# Reshaping a minibinder against a Rhizophagus ubiquitin-like domain

The target is a ubiquitin-like domain-containing protein from Rhizophagus.

Target sequence: MTEITLNCLIVPIGKLMNIPCIKVMQSITFYKASTYRELETVIQSRLGVPFNKIPLKFCIIQAESGIEKEMDGYDTFDEIFTSTEEPKAEHFHITVYPQSE

Starting binder sequence: MTEKERAEKLIEKANTLIDQARKMKAEAGTPEELGLVKSVLRLAQSLANQLTEKYAGEKREIESKIKEVLN

This is the structural model for those sequences.
Amino acid sequence: MTEITLNCLIVPIGKLMNIPCIKVMQSITFYKASTYRELETVIQSRLGVPFNKIPLKFCIIQAESGIEKEMDGYDTFDEIFTSTEEPKAEHFHITVYPQSE
Amino acid sequence: MTEKERAEKLIEKANTLIDQARKMKAEAGTPEELGLVKSVLRLAQSLANQLTEKYAGEKREIESKIKEVLN
Repeated sequence: MTEITLNCLIVPIGKLMNIPCIKVMQSITFYKASTYRELETVIQSRLGVPFNKIPLKFCIIQAESGIEKEMDGYDTFDEIFTSTEEPKAEHFHITVYPQSE
Repeated sequence: MTEKERAEKLIEKANTLIDQARKMKAEAGTPEELGLVKSVLRLAQSLANQLTEKYAGEKREIESKIKEVLN
């Protein structure tokens, strides 16, 4: 069972516009077998009231280009992050948007 | 979504990210923290790159702001 630590950038637009600046960066350690719903639950919990029930959308950030890829079609992070490619601590790896965006 | 609405959302997202990067840089003291600033700015540049030629002026404004934060 493999753990991974990812830096998540919570993009303060739309329903997330007024989140406190301190909460915009979320470093989360979870199992690669974790699902999209599990990540959503963790982030919603960290955002707290009144943001904790906002449906979220996630994108993977390619480190060099900054290009985002939606996580549609993935149930787990295993297919995205292989054992041969470790995410770097000086990068954001995931962007988080309100689902309507 | 119209082309205009899409462009407006890209510009909004890019400017929001630049504002966030500016705040992060003001408090950054380690290479890792500076790396995170650059990561946010790369995302902002990627959004600007999605703007069509019709919005080249707005793209150049965003790129100028990115350079300002990096300096």

All structures and changes in binding reported here are computed predictions, not measurements.

## Near the target's Val24 and Glu68

In the starting binder, our first incumbent, Gln20 (helix 1) rests against target Val24, and Leu47 (helix 2) grazes target Glu68. After Q20R+L47K, how well does the binder bind? Probably far less well than before. Lys47 forms a salt bridge with Glu68, and Arg20 reaches target Pro12 and the backbone of target Ile19. However, the binder shifts, and its Lys13 and Thr16 lose contacts, which may outweigh the new bonds.

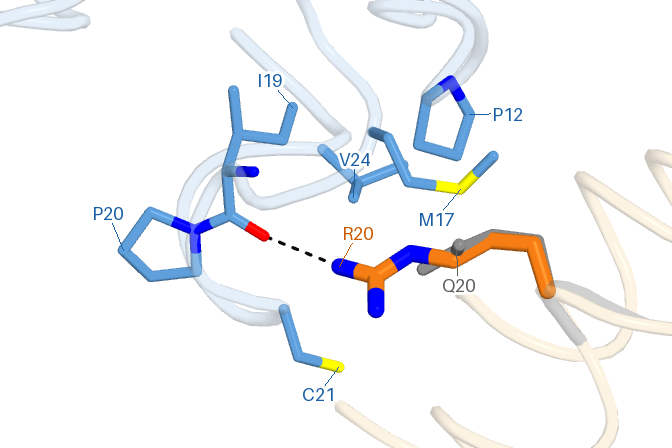
Q20R near target Pro12, Ile19 and Val24, with the old side chain in gray (overlaid on the new pose), the new one in orange and target residues in blue. Dashes in these pictures mark polar contacts in a single prediction; the text goes by what most predictions agree on, which may be fewer bonds.

Is L47H alone, replacing the leucine that grazes Glu68, beneficial, detrimental or neutral? Beneficial, by prediction, and it becomes the incumbent. His47 hydrogen-bonds to target Glu68 and Tyr97, so a polar ring seems to suit these partners.

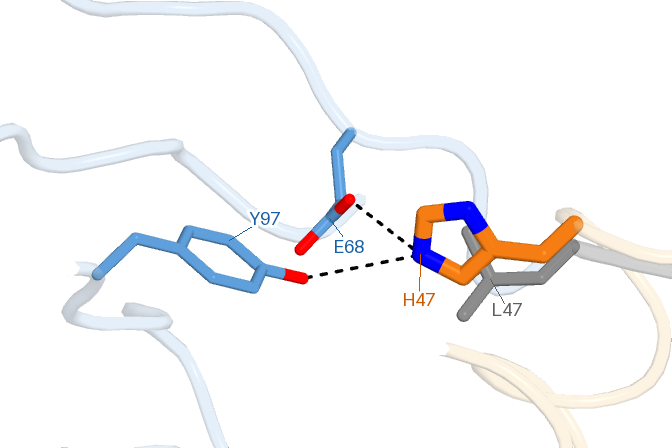
L47H beside target Glu68 and Tyr97.

## Helix 2 and the target's Phe92 loop

Binder Glu12 lies near the like-charged target Glu101, while binder Ser39 touches target His91 and Phe92 and hydrogen-bonds to the latter's backbone. Does E12R+S39T gain or lose affinity? It loses a great deal of predicted affinity. Arg12 finds no lasting partner, and Thr39 meets target Leu9, Met25 and Phe92 without the hydrogen bond. The binder shifts, perhaps because a branched side chain fits poorly here.

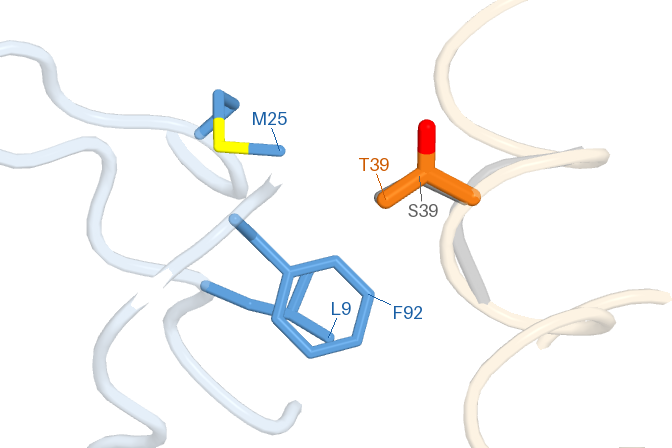
S39T near target Leu9, Met25 and Phe92, with the old binder overlaid on the new pose.

Binder Leu36 nestles against target Met25, Glu90, His91 and Phe92, with a backbone hydrogen bond to Glu90. Binder Leu43 lies against target Ile61, Glu68 and Thr95. Is L36F+L43M likely to strengthen binding? No, it probably weakens it greatly. The complex cannot be modelled reliably, so contacts offer no explanation.

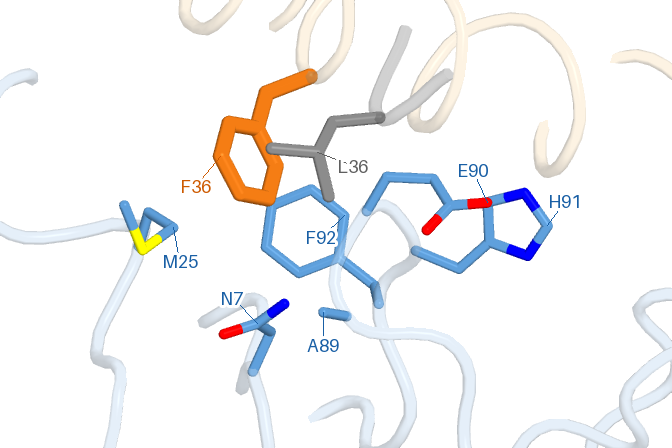
L36F with target Met25 and Ala89 through Phe92.

Binder Thr16 touches target Pro12, binder Glu32 touches target Ala89 and Glu90, and Leu36 sits as before. How should T16L+E32K+L36M rank against the incumbent? Below it in predicted binding. Leu16 adds target Ile13 and Met36 adds target Asn7, but Lys32 only brushes Ala89 and the backbone bond at position 36 disappears. Those losses may matter more than the extra reach.

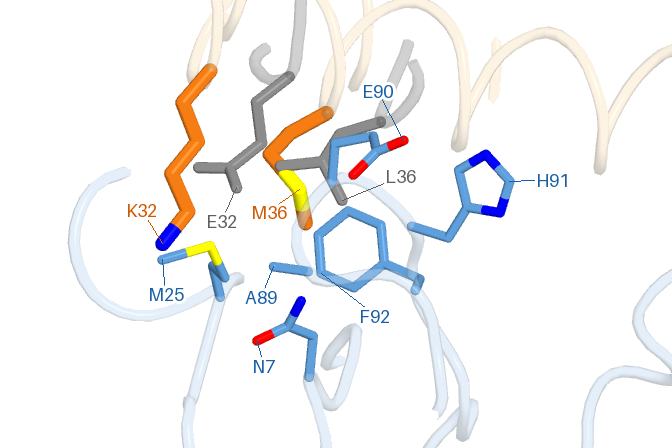
L36M and E32K near target Asn7, Met25 and Ala89 through Phe92.

## The target's Val11, Ala63 and Phe92

Binder Leu17, in helix 1, rests on target Val11. Is the L17Q variant a poorer binder than the incumbent? Yes, it is predicted to be far poorer. Gln17 only skims target Val11, Thr95 and Tyr97, and binder His47 loses its hydrogen bonds. A polar amide is probably a poor match for this hydrophobic spot.

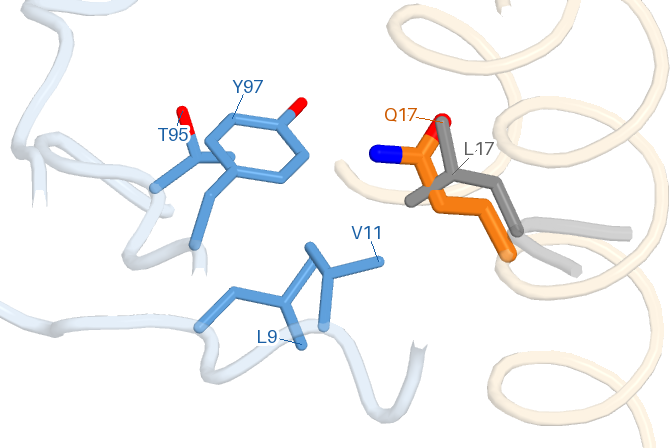
L17Q among target Leu9, Val11, Thr95 and Tyr97.

Binder Ser39 touches target His91 and bonds to the Phe92 backbone. After S39Q, how well does the binder bind? Probably much less well. Gln39 keeps those contacts, but binder Glu32 leaves target Ala89 and binder Leu36 loses its backbone bond to target Glu90. The longer side chain may push the loop away.

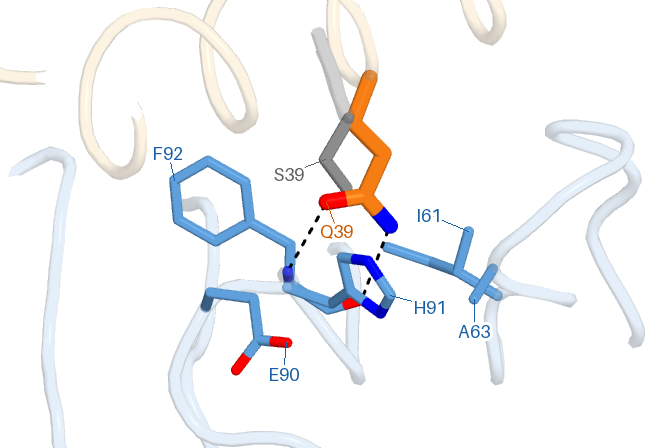
S39Q near target Glu90, His91 and Phe92.

Binder Arg42, in helix 2, hydrogen-bonds to the backbone of target Ala63. Which label fits R42K: beneficial, detrimental or neutral? Detrimental to predicted binding. Lys42 stays positive but merely brushes the target from Ala63 to Gly66, suggesting that arginine's reach and hydrogen-bonding geometry matter beyond its charge.

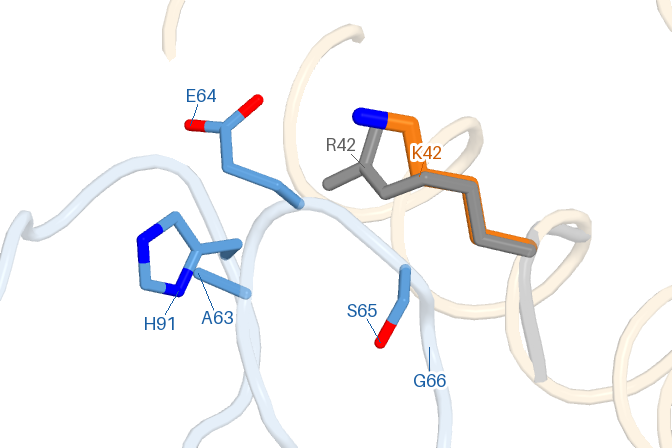
R42K beside target Ala63 through Gly66.

Binder Glu32 and Leu36 together cover the target loop from Ala89 to Phe92. Does E32W+L36P gain or lose affinity? It is predicted to lose affinity. Trp32 has no stable partner, and the binder shifts so that Pro36 meets target Cys21 and Val24 instead. Proline lacks a backbone NH and tends to disrupt helices, which could contribute.

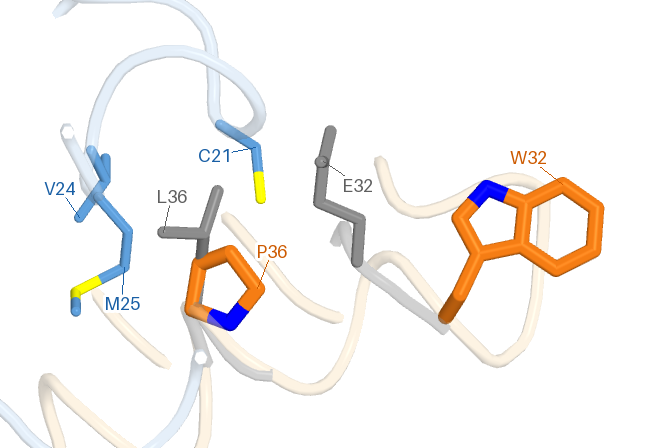
L36P and E32W with target Cys21, Val24 and Met25, the old binder overlaid on the new pose.

## Along both helices

In the binder, Glu12 sits near target Glu101, Gln20 touches target Val24, and Arg42 bonds to target Ala63. Is E12S+Q20K+R42Q likely to strengthen binding? No, it probably weakens it severely. No trustworthy placement emerges, leaving the cause open, though removing Arg42 was already costly on its own.

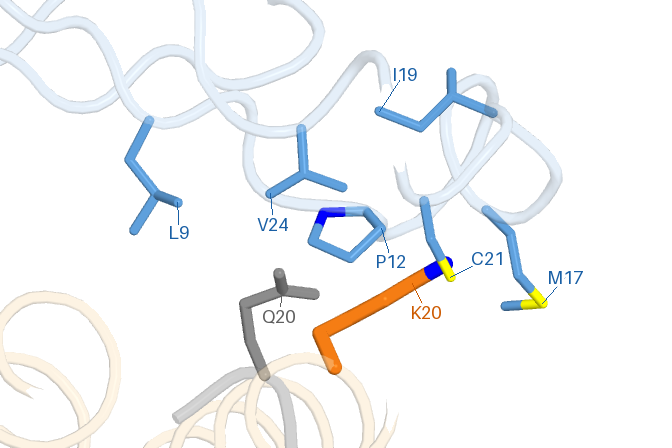
Q20K with target Pro12, Cys21 and Val24.

Binder Glu12 still faces Glu101, and binder Val40 rests against target Leu9 and Phe92. Where should E12L+V40T rank? Above the incumbent in predicted binding, so both substitutions carry forward. Leu12 contacts target Ile13, while Thr40 only grazes valine's former partners. Trading charge repulsion for a hydrophobic contact is a plausible reason, but neither substitution is tested alone.

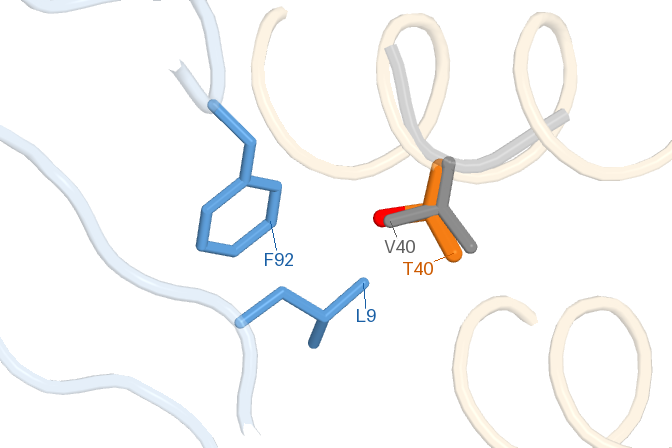
V40T beside target Leu9 and Phe92.

Binder Gln20, Glu32 and Arg42 now meet target Val24, Ala89 and Ala63, respectively. Is Q20M+E32N+R42W a poorer binder? Yes, a much poorer one by prediction. Met20 spreads over target Leu9, Val11, Pro12 and Val24, and Asn32 keeps Ala89. Trp42 covers target Ala63 through Gly66 without the hydrogen bond, a loss that the broader contact may fail to repay.

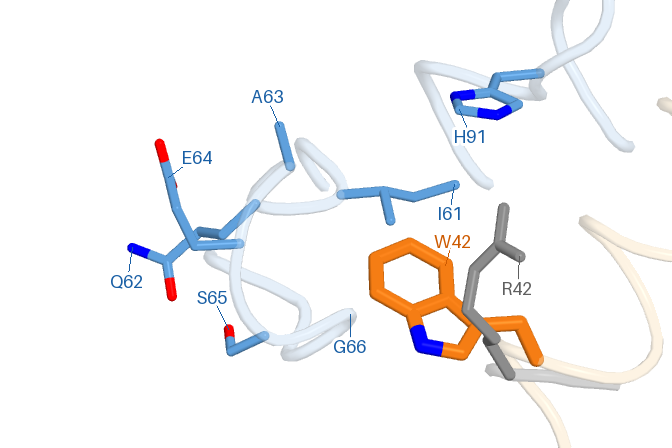
R42W beside target Ala63 through Gly66.

Binder Glu32 touches target Ala89, and binder His47 now bonds only to target Glu68. After E32V+H47L, how well does the binder bind? Probably about as well as before, and the incumbent stays. Val32 keeps Ala89, while Leu47 just skims Glu68. Either valine offsets the lost bond or histidine matters less in this background.

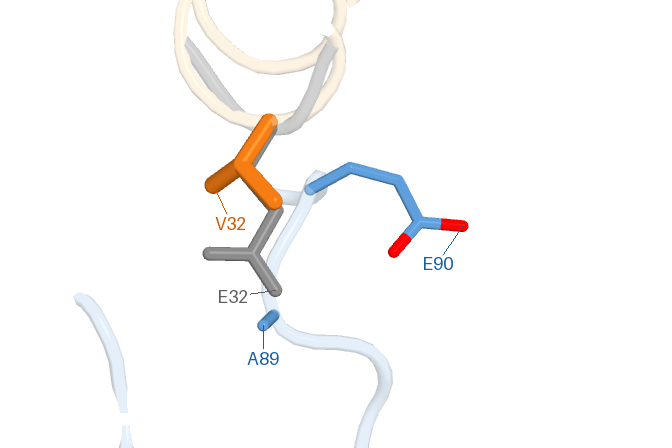
E32V beside target Ala89 and Glu90.

## Helix 1 and the neighbouring sites

Binder Lys13 leans on target Tyr97, with Gln20 still on target Val24 and Glu32 on target Ala89. Is K13R+Q20V+E32V beneficial, detrimental or neutral? Beneficial in the prediction, and this variant becomes the incumbent. Arg13 keeps Tyr97 and adds a salt bridge to target Glu68 and a hydrogen bond to the target's Glu101 backbone, despite lying near the positive target Lys57. Val20 touches target Pro12 and Val24, and Val32 keeps Ala89. Arginine's network and valine's compact fit at position 20 may both help, but their shares cannot be separated.

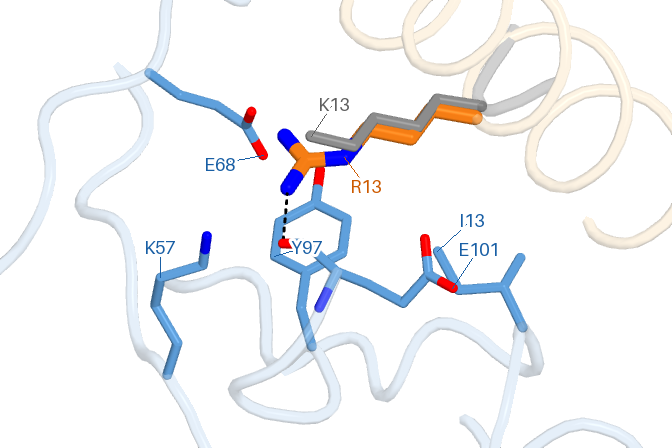
K13R among target Lys57, Glu68, Tyr97 and Glu101.

Binder Thr16 now spans target Val11, Pro12 and Ile13, binder Lys23 touches target Cys21, and binder Gly35 grazes target Glu90. Does T16L+K23M+G35N gain or lose affinity? Predicted affinity falls sharply. Met23 keeps Cys21 and Asn35 meets Glu90, but Leu16 retains only Ile13, and binder Leu17 leaves Val11. Added bulk may unseat the helices.

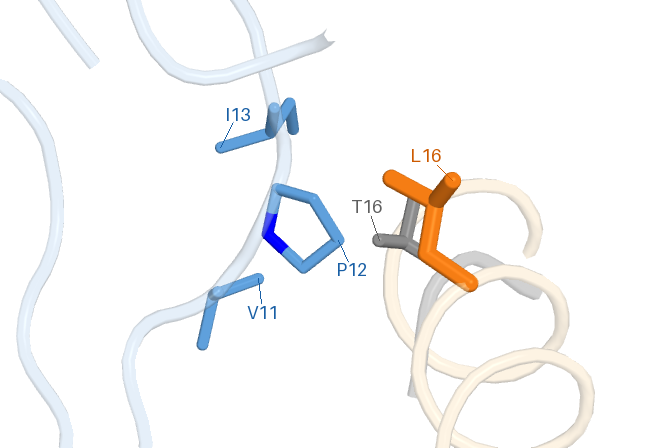
T16L beside target Val11, Pro12 and Ile13.

Binder Leu17 lies on target Leu9 and Val11, Leu36 on target Glu90 through Phe92, and Leu43 on target Ile61, Gly66, Glu68 and Thr95. Is L17N+L36F+L43I likely to strengthen binding? No, it probably weakens it greatly. Asn17 makes only glancing contact, Phe36 adds target Asn7 and Met25 but loses the backbone bond, and Ile43 keeps just Ile61 and Thr95. The polar residue at 17 is a likely contributor, given L17Q.

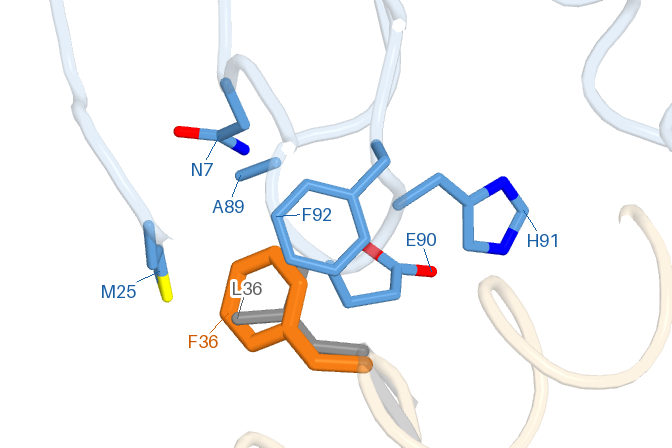
L36F near target Asn7, Met25 and Glu90 through Phe92.

Binder Lys9 touches target Glu101 near target Lys57, binder Leu12 brushes target Ile13 and Glu101, and binder Arg13 links target Glu68, Tyr97 and Glu101. How should K9F+L12A+R13K rank? Below the incumbent in predicted binding. Phe9 only grazes Ile13, Ala12 has no consistent contact, and Lys13 keeps Tyr97 alone. Losing arginine's polar network probably contributes.

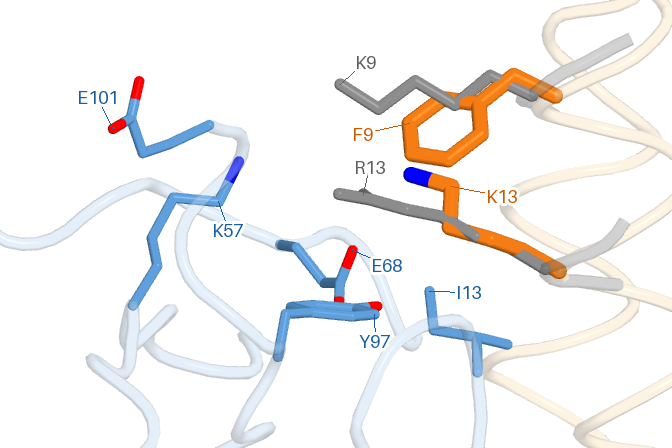
R13K and K9F near target Ile13, Lys57, Glu68, Tyr97 and Glu101.

## The whole interface

The best design carries E12L+K13R+Q20V+E32V+V40T+L47H. It is predicted to bind far better than the starting binder, with a confidently modelled interface.

Final binder sequence: MTEKERAEKLILRANTLIDVARKMKAEAGTPVELGLVKSTLRLAQSHANQLTEKYAGEKREIESKIKEVLN

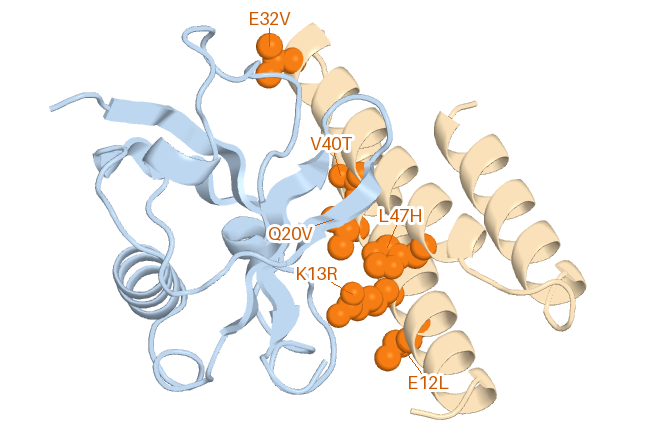
The final complex, with the target pale blue, the binder pale orange and side chains that differ from the start as orange spheres.

## What this target wants

On binder helix 1, the predictions favor hydrophobic Leu17 against target Leu9 and Val11, flanked by compact Thr16 and Val20. They also favor Arg13 reaching target Glu68 and Tyr97, and leucine over glutamate at position 12. Only position 17 is tested alone.

On helix 2, they favor side chains that preserve hydrogen bonds to the target's backbone: Leu36 at Glu90, a small Ser39 at Phe92 and Arg42 at Ala63. The unvaried Ser46 bonds similarly to target Gly66. Leu43 covers target Ile61 and Thr95, and His47 suits target Glu68 and Tyr97, though its advantage may depend on the background. Positions 32 and 40 appear to accept valine and threonine, respectively.

The predictions argue against polar amides at binder position 17, larger side chains at 39 and replacing Arg42, even with lysine. Less certainly, since these come only in combinations, they disfavor leucine at 16, long side chains at 20 and replacing Leu36 or Leu43. Broader contact often fails to improve predicted binding when it costs a backbone hydrogen bond.